Student: The target is a KTSC domain-containing protein from Kordia periserrulae.

Target sequence: MKKIIFTCFILISIYSCSKVSKVTVIETFDKEISSVIHPKKDGSYTTYYVEIQGEVNDSIKIEYFDDSFSFYYFGKINEFKRMDYYGGISEKLTFYPYKATSGKLTIKQVLQ

Starting minibinder sequence: NNAELRAKADELETRFGRTAAIFLFGVQESPDGNSAEGIAIMSRVRARARVVDKEVARVKKQEEIDPEELAALEKQVDEFVAFLASQ

A model of the two together, with the target as the first chain:
Amino acid sequence: MKKIIFTCFILISIYSCSKVSKVTVIETFDKEISSVIHPKKDGSYTTYYVEIQGEVNDSIKIEYFDDSFSFYYFGKINEFKRMDYYGGISEKLTFYPYKATSGKLTIKQVLQ
Amino acid sequence: NNAELRAKADELETRFGRTAAIFLFGVQESPDGNSAEGIAIMSRVRARARVVDKEVARVKKQEEIDPEELAALEKQVDEFVAFLASQ
């Protein structure tokens, strides 16, 4: 009896996180750049979030969910967008230089 | 013809996941997203989406997809989309 209870207790503690993250660094401002994050095959995720940090010399554009939503940023950028995630699908983000010609951006995509 | 059923399940997964995420993000980023109404809409939608998401995952894990369960899943996805339109 005691040995069986002890064994069951150990099994509960081995669940692990399936978190996926992707970092894209943008240092050239001469073309659009797309970044796609893919879930792990057997992973379970409820949240997709994007962090954008850096500085640019004029307005840039970021498109979420392919081209469903467009957001414009300029100057010093420190953006965080949390989005609900369903269906085990890949998520695409596209950077457009738009009006900017120089700067540096770090874009981090996360499935959690 | 399991390959055809699997392709249909993948299509339903994509349609459901994209539609749910776009709707919720649209509410969240709207001017009224932080209002009591916006929070309530998102709460109701999340509750319904969670149920459909579990069913999508369950059906897709089958080695041989049951056509009757796939048809039921398609109905659930269609009903979810209609539910969003009613919000």

Tutor: All structures and binding changes here are computed predictions, not experimental observations.

Student: The first round is A47V+D53N, in the binder's second helix. A47 has no steady target contact, while D53 rests on the target's Y86 and hydrogen-bonds to its G87 backbone. Would these swaps be worth keeping?

Tutor: Not especially; predicted binding hardly changes. V47 makes no steady contact either, and N53 keeps the same partners, suggesting they don't require a negative charge. The starting design remains the current lead.

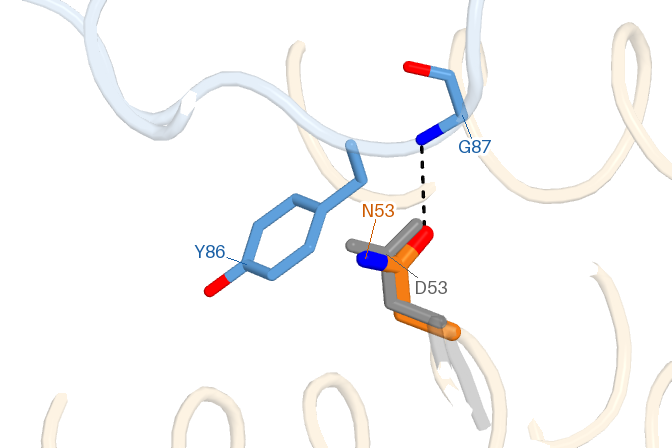
D53N beside the target's Y86 and G87, with the old side chain gray, the new one orange and target residues blue. Each close-up shows one of several predicted models, with close polar atoms joined by dashes; the discussion ignores those that don't recur across predictions.

Student: In the binder's first helix, A21 touches the target's F65. Suppose A21S were introduced. What would happen?

Tutor: Probably little change in predicted binding, so the lead stays. Serine still touches F65, and its hydroxyl finds no hydrogen-bond partner on the target.

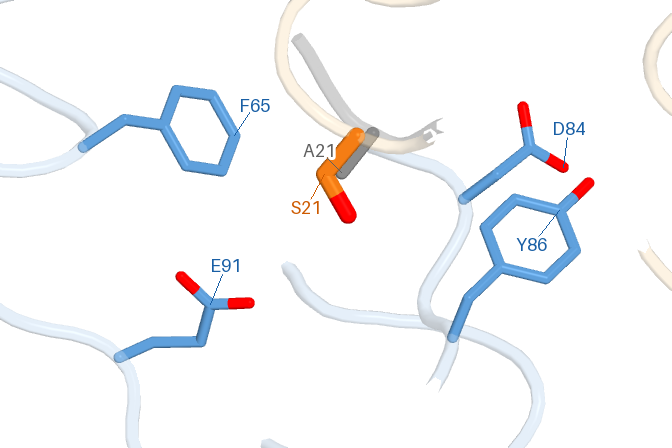
A21S with the target's F65, D84, Y86 and E91.

Student: Next is A21Q+I22M. Beside A21, the binder's I22 lies against the target's F65, S68 and F69. Is the pair enhancing, neutral or detrimental?

Tutor: Enhancing, by prediction, and it becomes the current lead. Q21 keeps F65 and hydrogen-bonds to the target's E91 and D84 backbone, while M22 retains isoleucine's partners. The binder's R18 also gains contact with F65. Glutamine's reach or methionine's flexibility could help, but this round can't separate them.

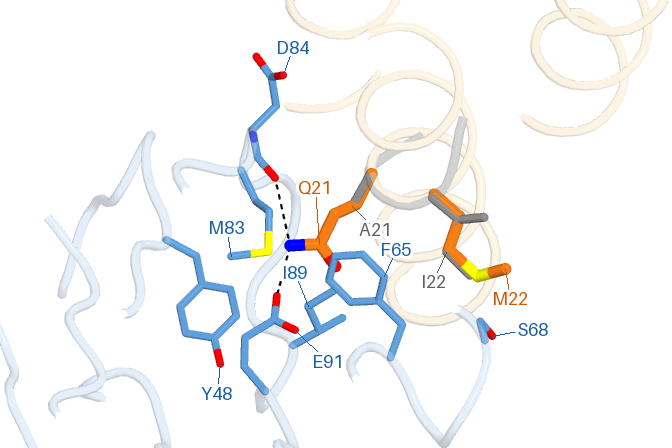
A21Q+I22M among the target's F65, S68, M83, D84 and E91.

Student: The binder's F25 nestles against the target's F65, F69, F71 and M83, and its A49 touches Y86. Is F25L+A49L predicted to bind more strongly?

Tutor: No, it appears to bind far more weakly and is dropped. L25 loses F71, though L49 still meets Y86. The binder's E13, R18 and E29 lose contacts too. Leucine may underfill the aromatic patch, or crowd position 49, or both.

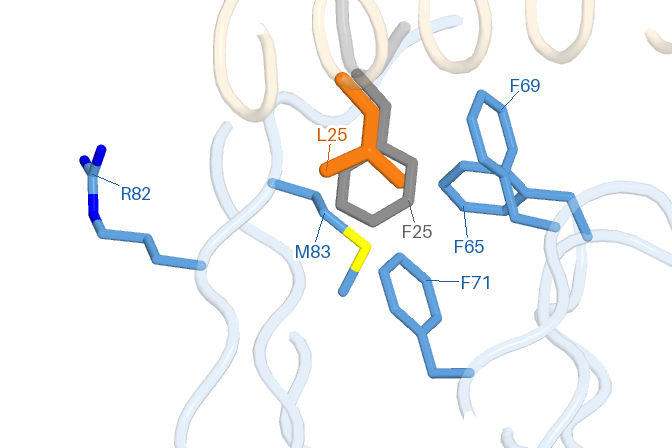
F25L with the target's F65, F69, F71 and M83.

Student: G17, in the binder's first helix, only grazes the target's Y86 and I89. Would G17A be worth adopting?

Tutor: Yes, predicted binding improves, and it joins the current lead. Alanine sits against both residues, although the binder's E13 loses a contact with G88. The methyl group probably fills a small gap, and alanine also favors a helix more than glycine does.

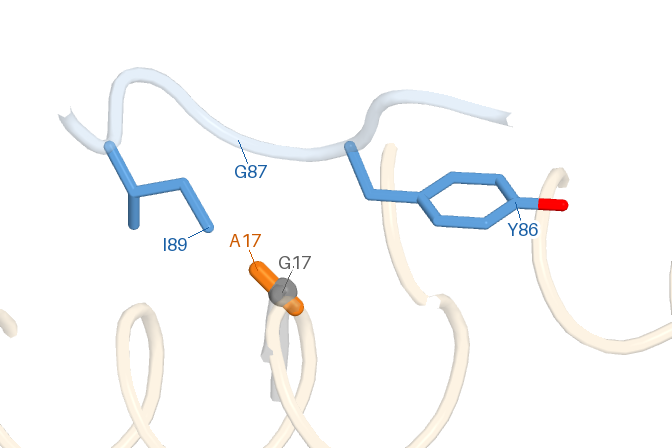
G17A beside the target's Y86, G87 and I89.

Student: The binder's R50, in the second helix, lies along the target's T46 and Y86 and hydrogen-bonds to the Y85 backbone. Suppose we introduce R50T?

Tutor: Predicted binding stays about level, and the lead is unchanged. The shorter threonine merely brushes Y86, so arginine's contacts seem to be dispensable.

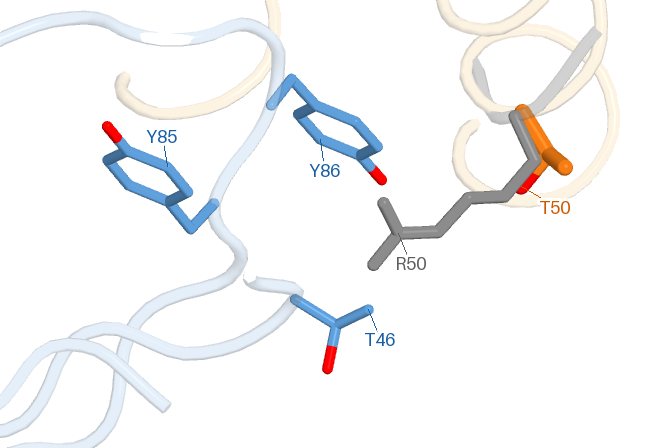
R50T with the target's T46, Y85 and Y86.

Student: In the first helix, T14 skims the target's I89 and G26 skims its F69. How would you classify T14V+G26R?

Tutor: Neutral in the predictions, so neither is kept. V14 remains a marginal contact, while R26 now leans on F69. That extra contact may be too peripheral to matter.

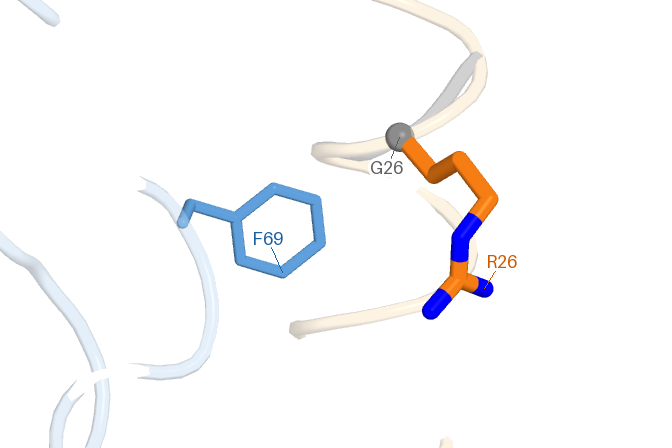
G26R next to the target's F69.

Student: The binder's L24 rests on the target's D84 and Y86, and its A49 also meets Y86. Is L24F+A49P predicted to bind more strongly?

Tutor: No, it appears weaker, and the lead stays. Both new residues touch Y86, but F24 loses D84, and the binder's Q21 loses its bond to the D84 backbone. The ring may fit poorly, or proline may distort the second helix; neither is tested alone.

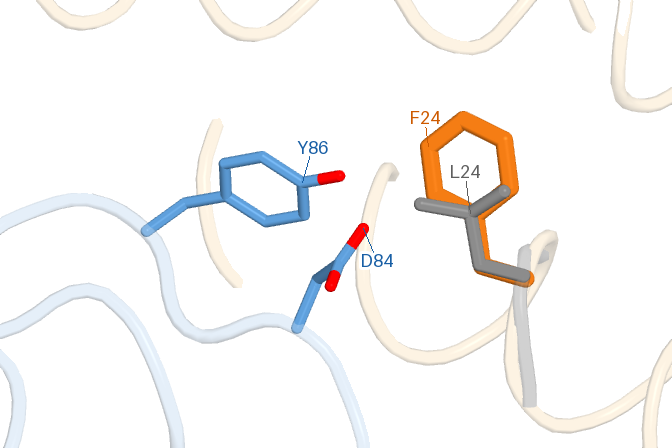
L24F with the target's D84 and Y86.

Student: Now E13L+L24A. The binder's E13 touches the target's G87 and hydrogen-bonds to the G88 backbone, while L24 covers D84 and Y86. Are these worth adopting?

Tutor: No, predicted binding declines sharply. L13 still touches G87, but its side chain can't hydrogen-bond, and A24 has no steady target contact. The binder's R18 gains a salt bridge to the target's D66, without rescuing the design. Either the lost bond or the lost hydrophobic cover could be responsible.

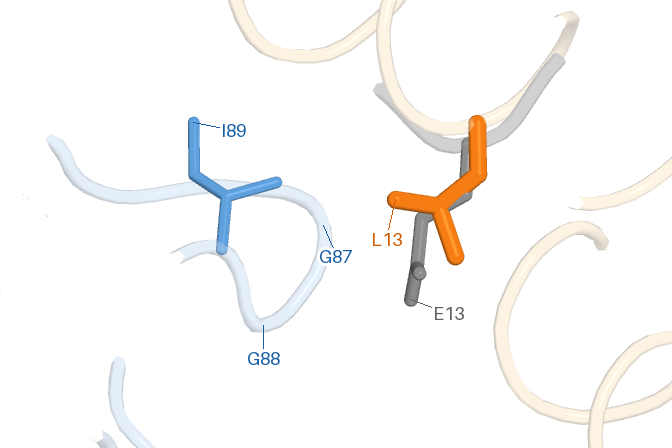
E13L near the target's G87, G88 and I89.

Student: The lead's A17 sits against the target's Y86 and I89. Suppose A17T were introduced?

Tutor: Binding is predicted to weaken, so alanine stays. Threonine touches the same residues, so the contacts alone don't explain it. Since alanine beats both glycine and threonine, I infer a snug site suited to a methyl group, a preference for a good helix former, or both.

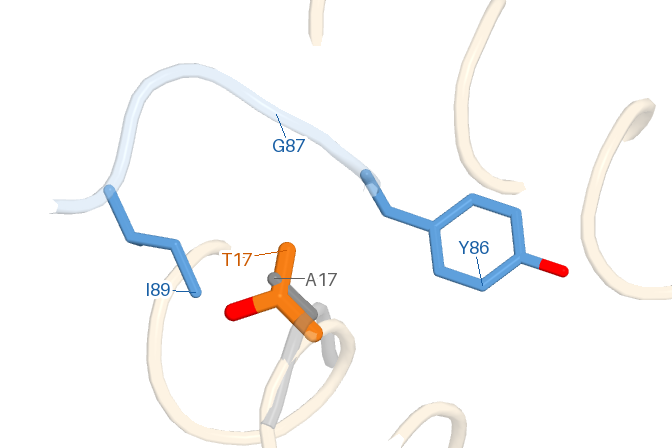
A17T beside the target's Y86, G87 and I89.

Student: The binder's A20 touches the target's Y86, and R50 reaches T46, Y85 and Y86. Is A20F+R50Q enhancing, neutral or detrimental?

Tutor: Strongly detrimental, as modelled, and it is discarded. F20 touches D84 and Y86, while Q50 only brushes Y86. The binder's A17 and L24 both lose Y86, and E13 loses its G88 bond. Because R50T is tolerated, I suspect the bulky ring disrupts the fit around Y86, though A20F isn't isolated.

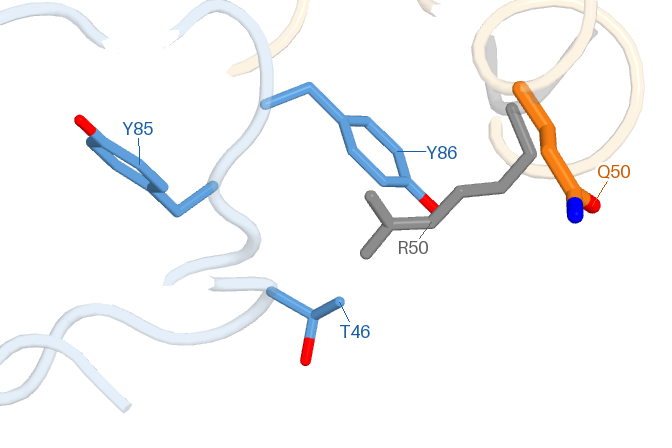
R50Q with the target's T46, Y85 and Y86.

Student: In the current lead, F25 contacts the target's F65, F69, F71, K81 and M83. Is F25H predicted to bind more strongly?

Tutor: No, it appears to bind more weakly, so phenylalanine stays. Histidine loses F71 and K81, and the binder's M22 and E29 lose contacts with F65 and K81, respectively. Leucine also misses F71 here, suggesting this patch needs a large, nonpolar ring.

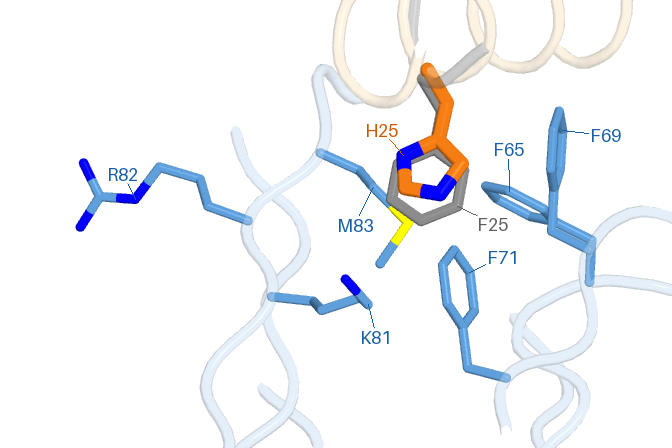
F25H among the target's F65, F69, F71, K81 and M83.

Student: The binder's Q21 touches the target's F65 and hydrogen-bonds to E91 and the D84 backbone. Would going back with Q21A be worthwhile?

Tutor: Not especially; predicted binding is about the same, and the lead keeps Q21. Alanine retains F65 without the hydrogen bonds, while the binder's E13 and F25 pick up the target's I89 and Y64, respectively. Those bonds seem inessential here, which cautions against crediting glutamine alone for the earlier gain.

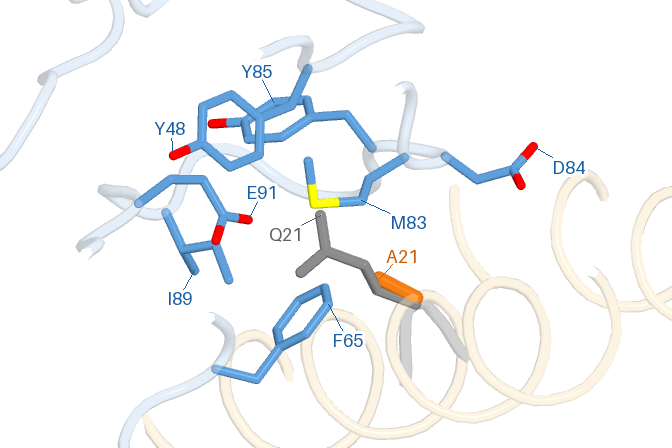
Q21A with the target's F65, M83, D84 and E91.

Student: The binder's Q28 hydrogen-bonds to the target's R82 backbone, and its E37 has no steady target contact. Suppose we introduce Q28E+E37A?

Tutor: Probably little change in predicted binding, so neither carries forward. E28 forms a salt bridge with R82 but also sits near the target's negative D84, so attraction and repulsion may cancel. A37 makes no steady contact.

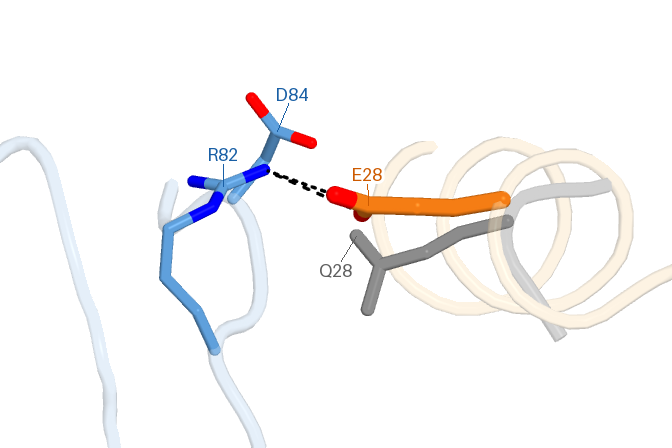
Q28E near the target's R82 and D84.

Student: Back to the binder's Q21, with its links to the target's F65, D84 and E91. How would you classify Q21F?

Tutor: Highly detrimental to predicted affinity, and it is not kept. Phenylalanine touches F65 and M83 and forms neither hydrogen bond. Alanine lacks those bonds too and is tolerated, so the likelier problem is a rigid, bulky ring wedged near acidic residues.

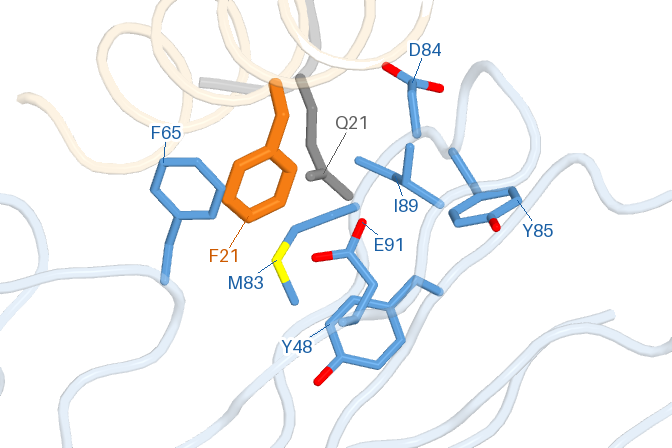
Q21F among the target's F65, M83, D84 and E91.

Student: The binder's M22 lies against the target's F65, S68 and F69. Is M22K predicted to bind more strongly?

Tutor: No, it appears comparable, and M22 stays. Lysine keeps those partners and adds a hydrogen bond to S68. Its long carbon chain can probably stand in for methionine's.

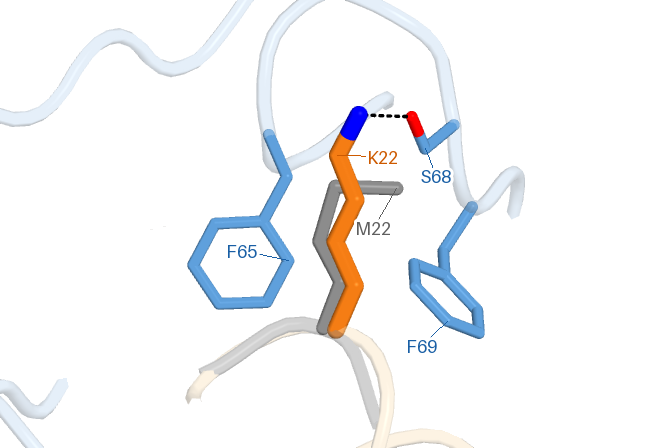
M22K with the target's F65, S68 and F69.

Student: The binder's A20 touches the target's Y86. Would A20G be worth adopting?

Tutor: Not especially; predicted binding hardly moves, so alanine stays. Glycine only grazes Y86, and the binder's R50 loses its contacts with T46 and Y86. The methyl group seems optional, so leaving room may matter more here.

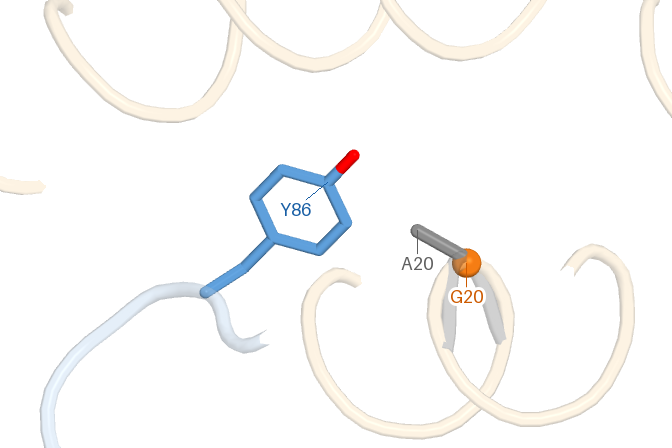
A20G beside the target's Y86.

Student: Which design comes out best overall?

Tutor: The one carrying G17A+A21Q+I22M. It is predicted to bind far better than the starting design, with a confidently modelled interface.

Final sequence: NNAELRAKADELETRFARTAQMFLFGVQESPDGNSAEGIAIMSRVRARARVVDKEVARVKKQEEIDPEELAALEKQVDEFVAFLASQ

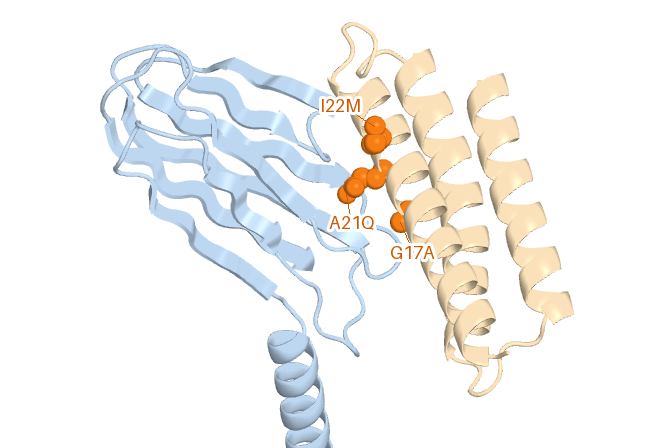
The final complex, with the target pale blue, the binder pale orange and side chains that differ from the start as orange spheres.

Student: What does this target want from a binder?

Tutor: The predictions favor a helix spanning two patches. At the target's F65, F69, F71 and M83, they favor phenylalanine at binder position 25, with a long, flexible residue such as methionine or lysine at 22. Around the target's Y86 and I89, they favor alanine at 17 and a small residue at 20. Between the patches, position 21 accepts glutamine or a small side chain.

Keeping E13 for its bond to the target's backbone, L24 and a small residue at 49 looks prudent, although those positions change only in paired swaps. The final model also has salt bridges from the binder's R18, E29 and R46 to the target's E91, K81 and D84, respectively, but their value is untested. Positions 28, 50 and 53 tolerate some change.

The predictions argue against phenylalanine at 21, threonine or glycine at 17 and histidine at 25. Less certainly, they also discourage leucine at 25, bulk at 20 and proline at 49.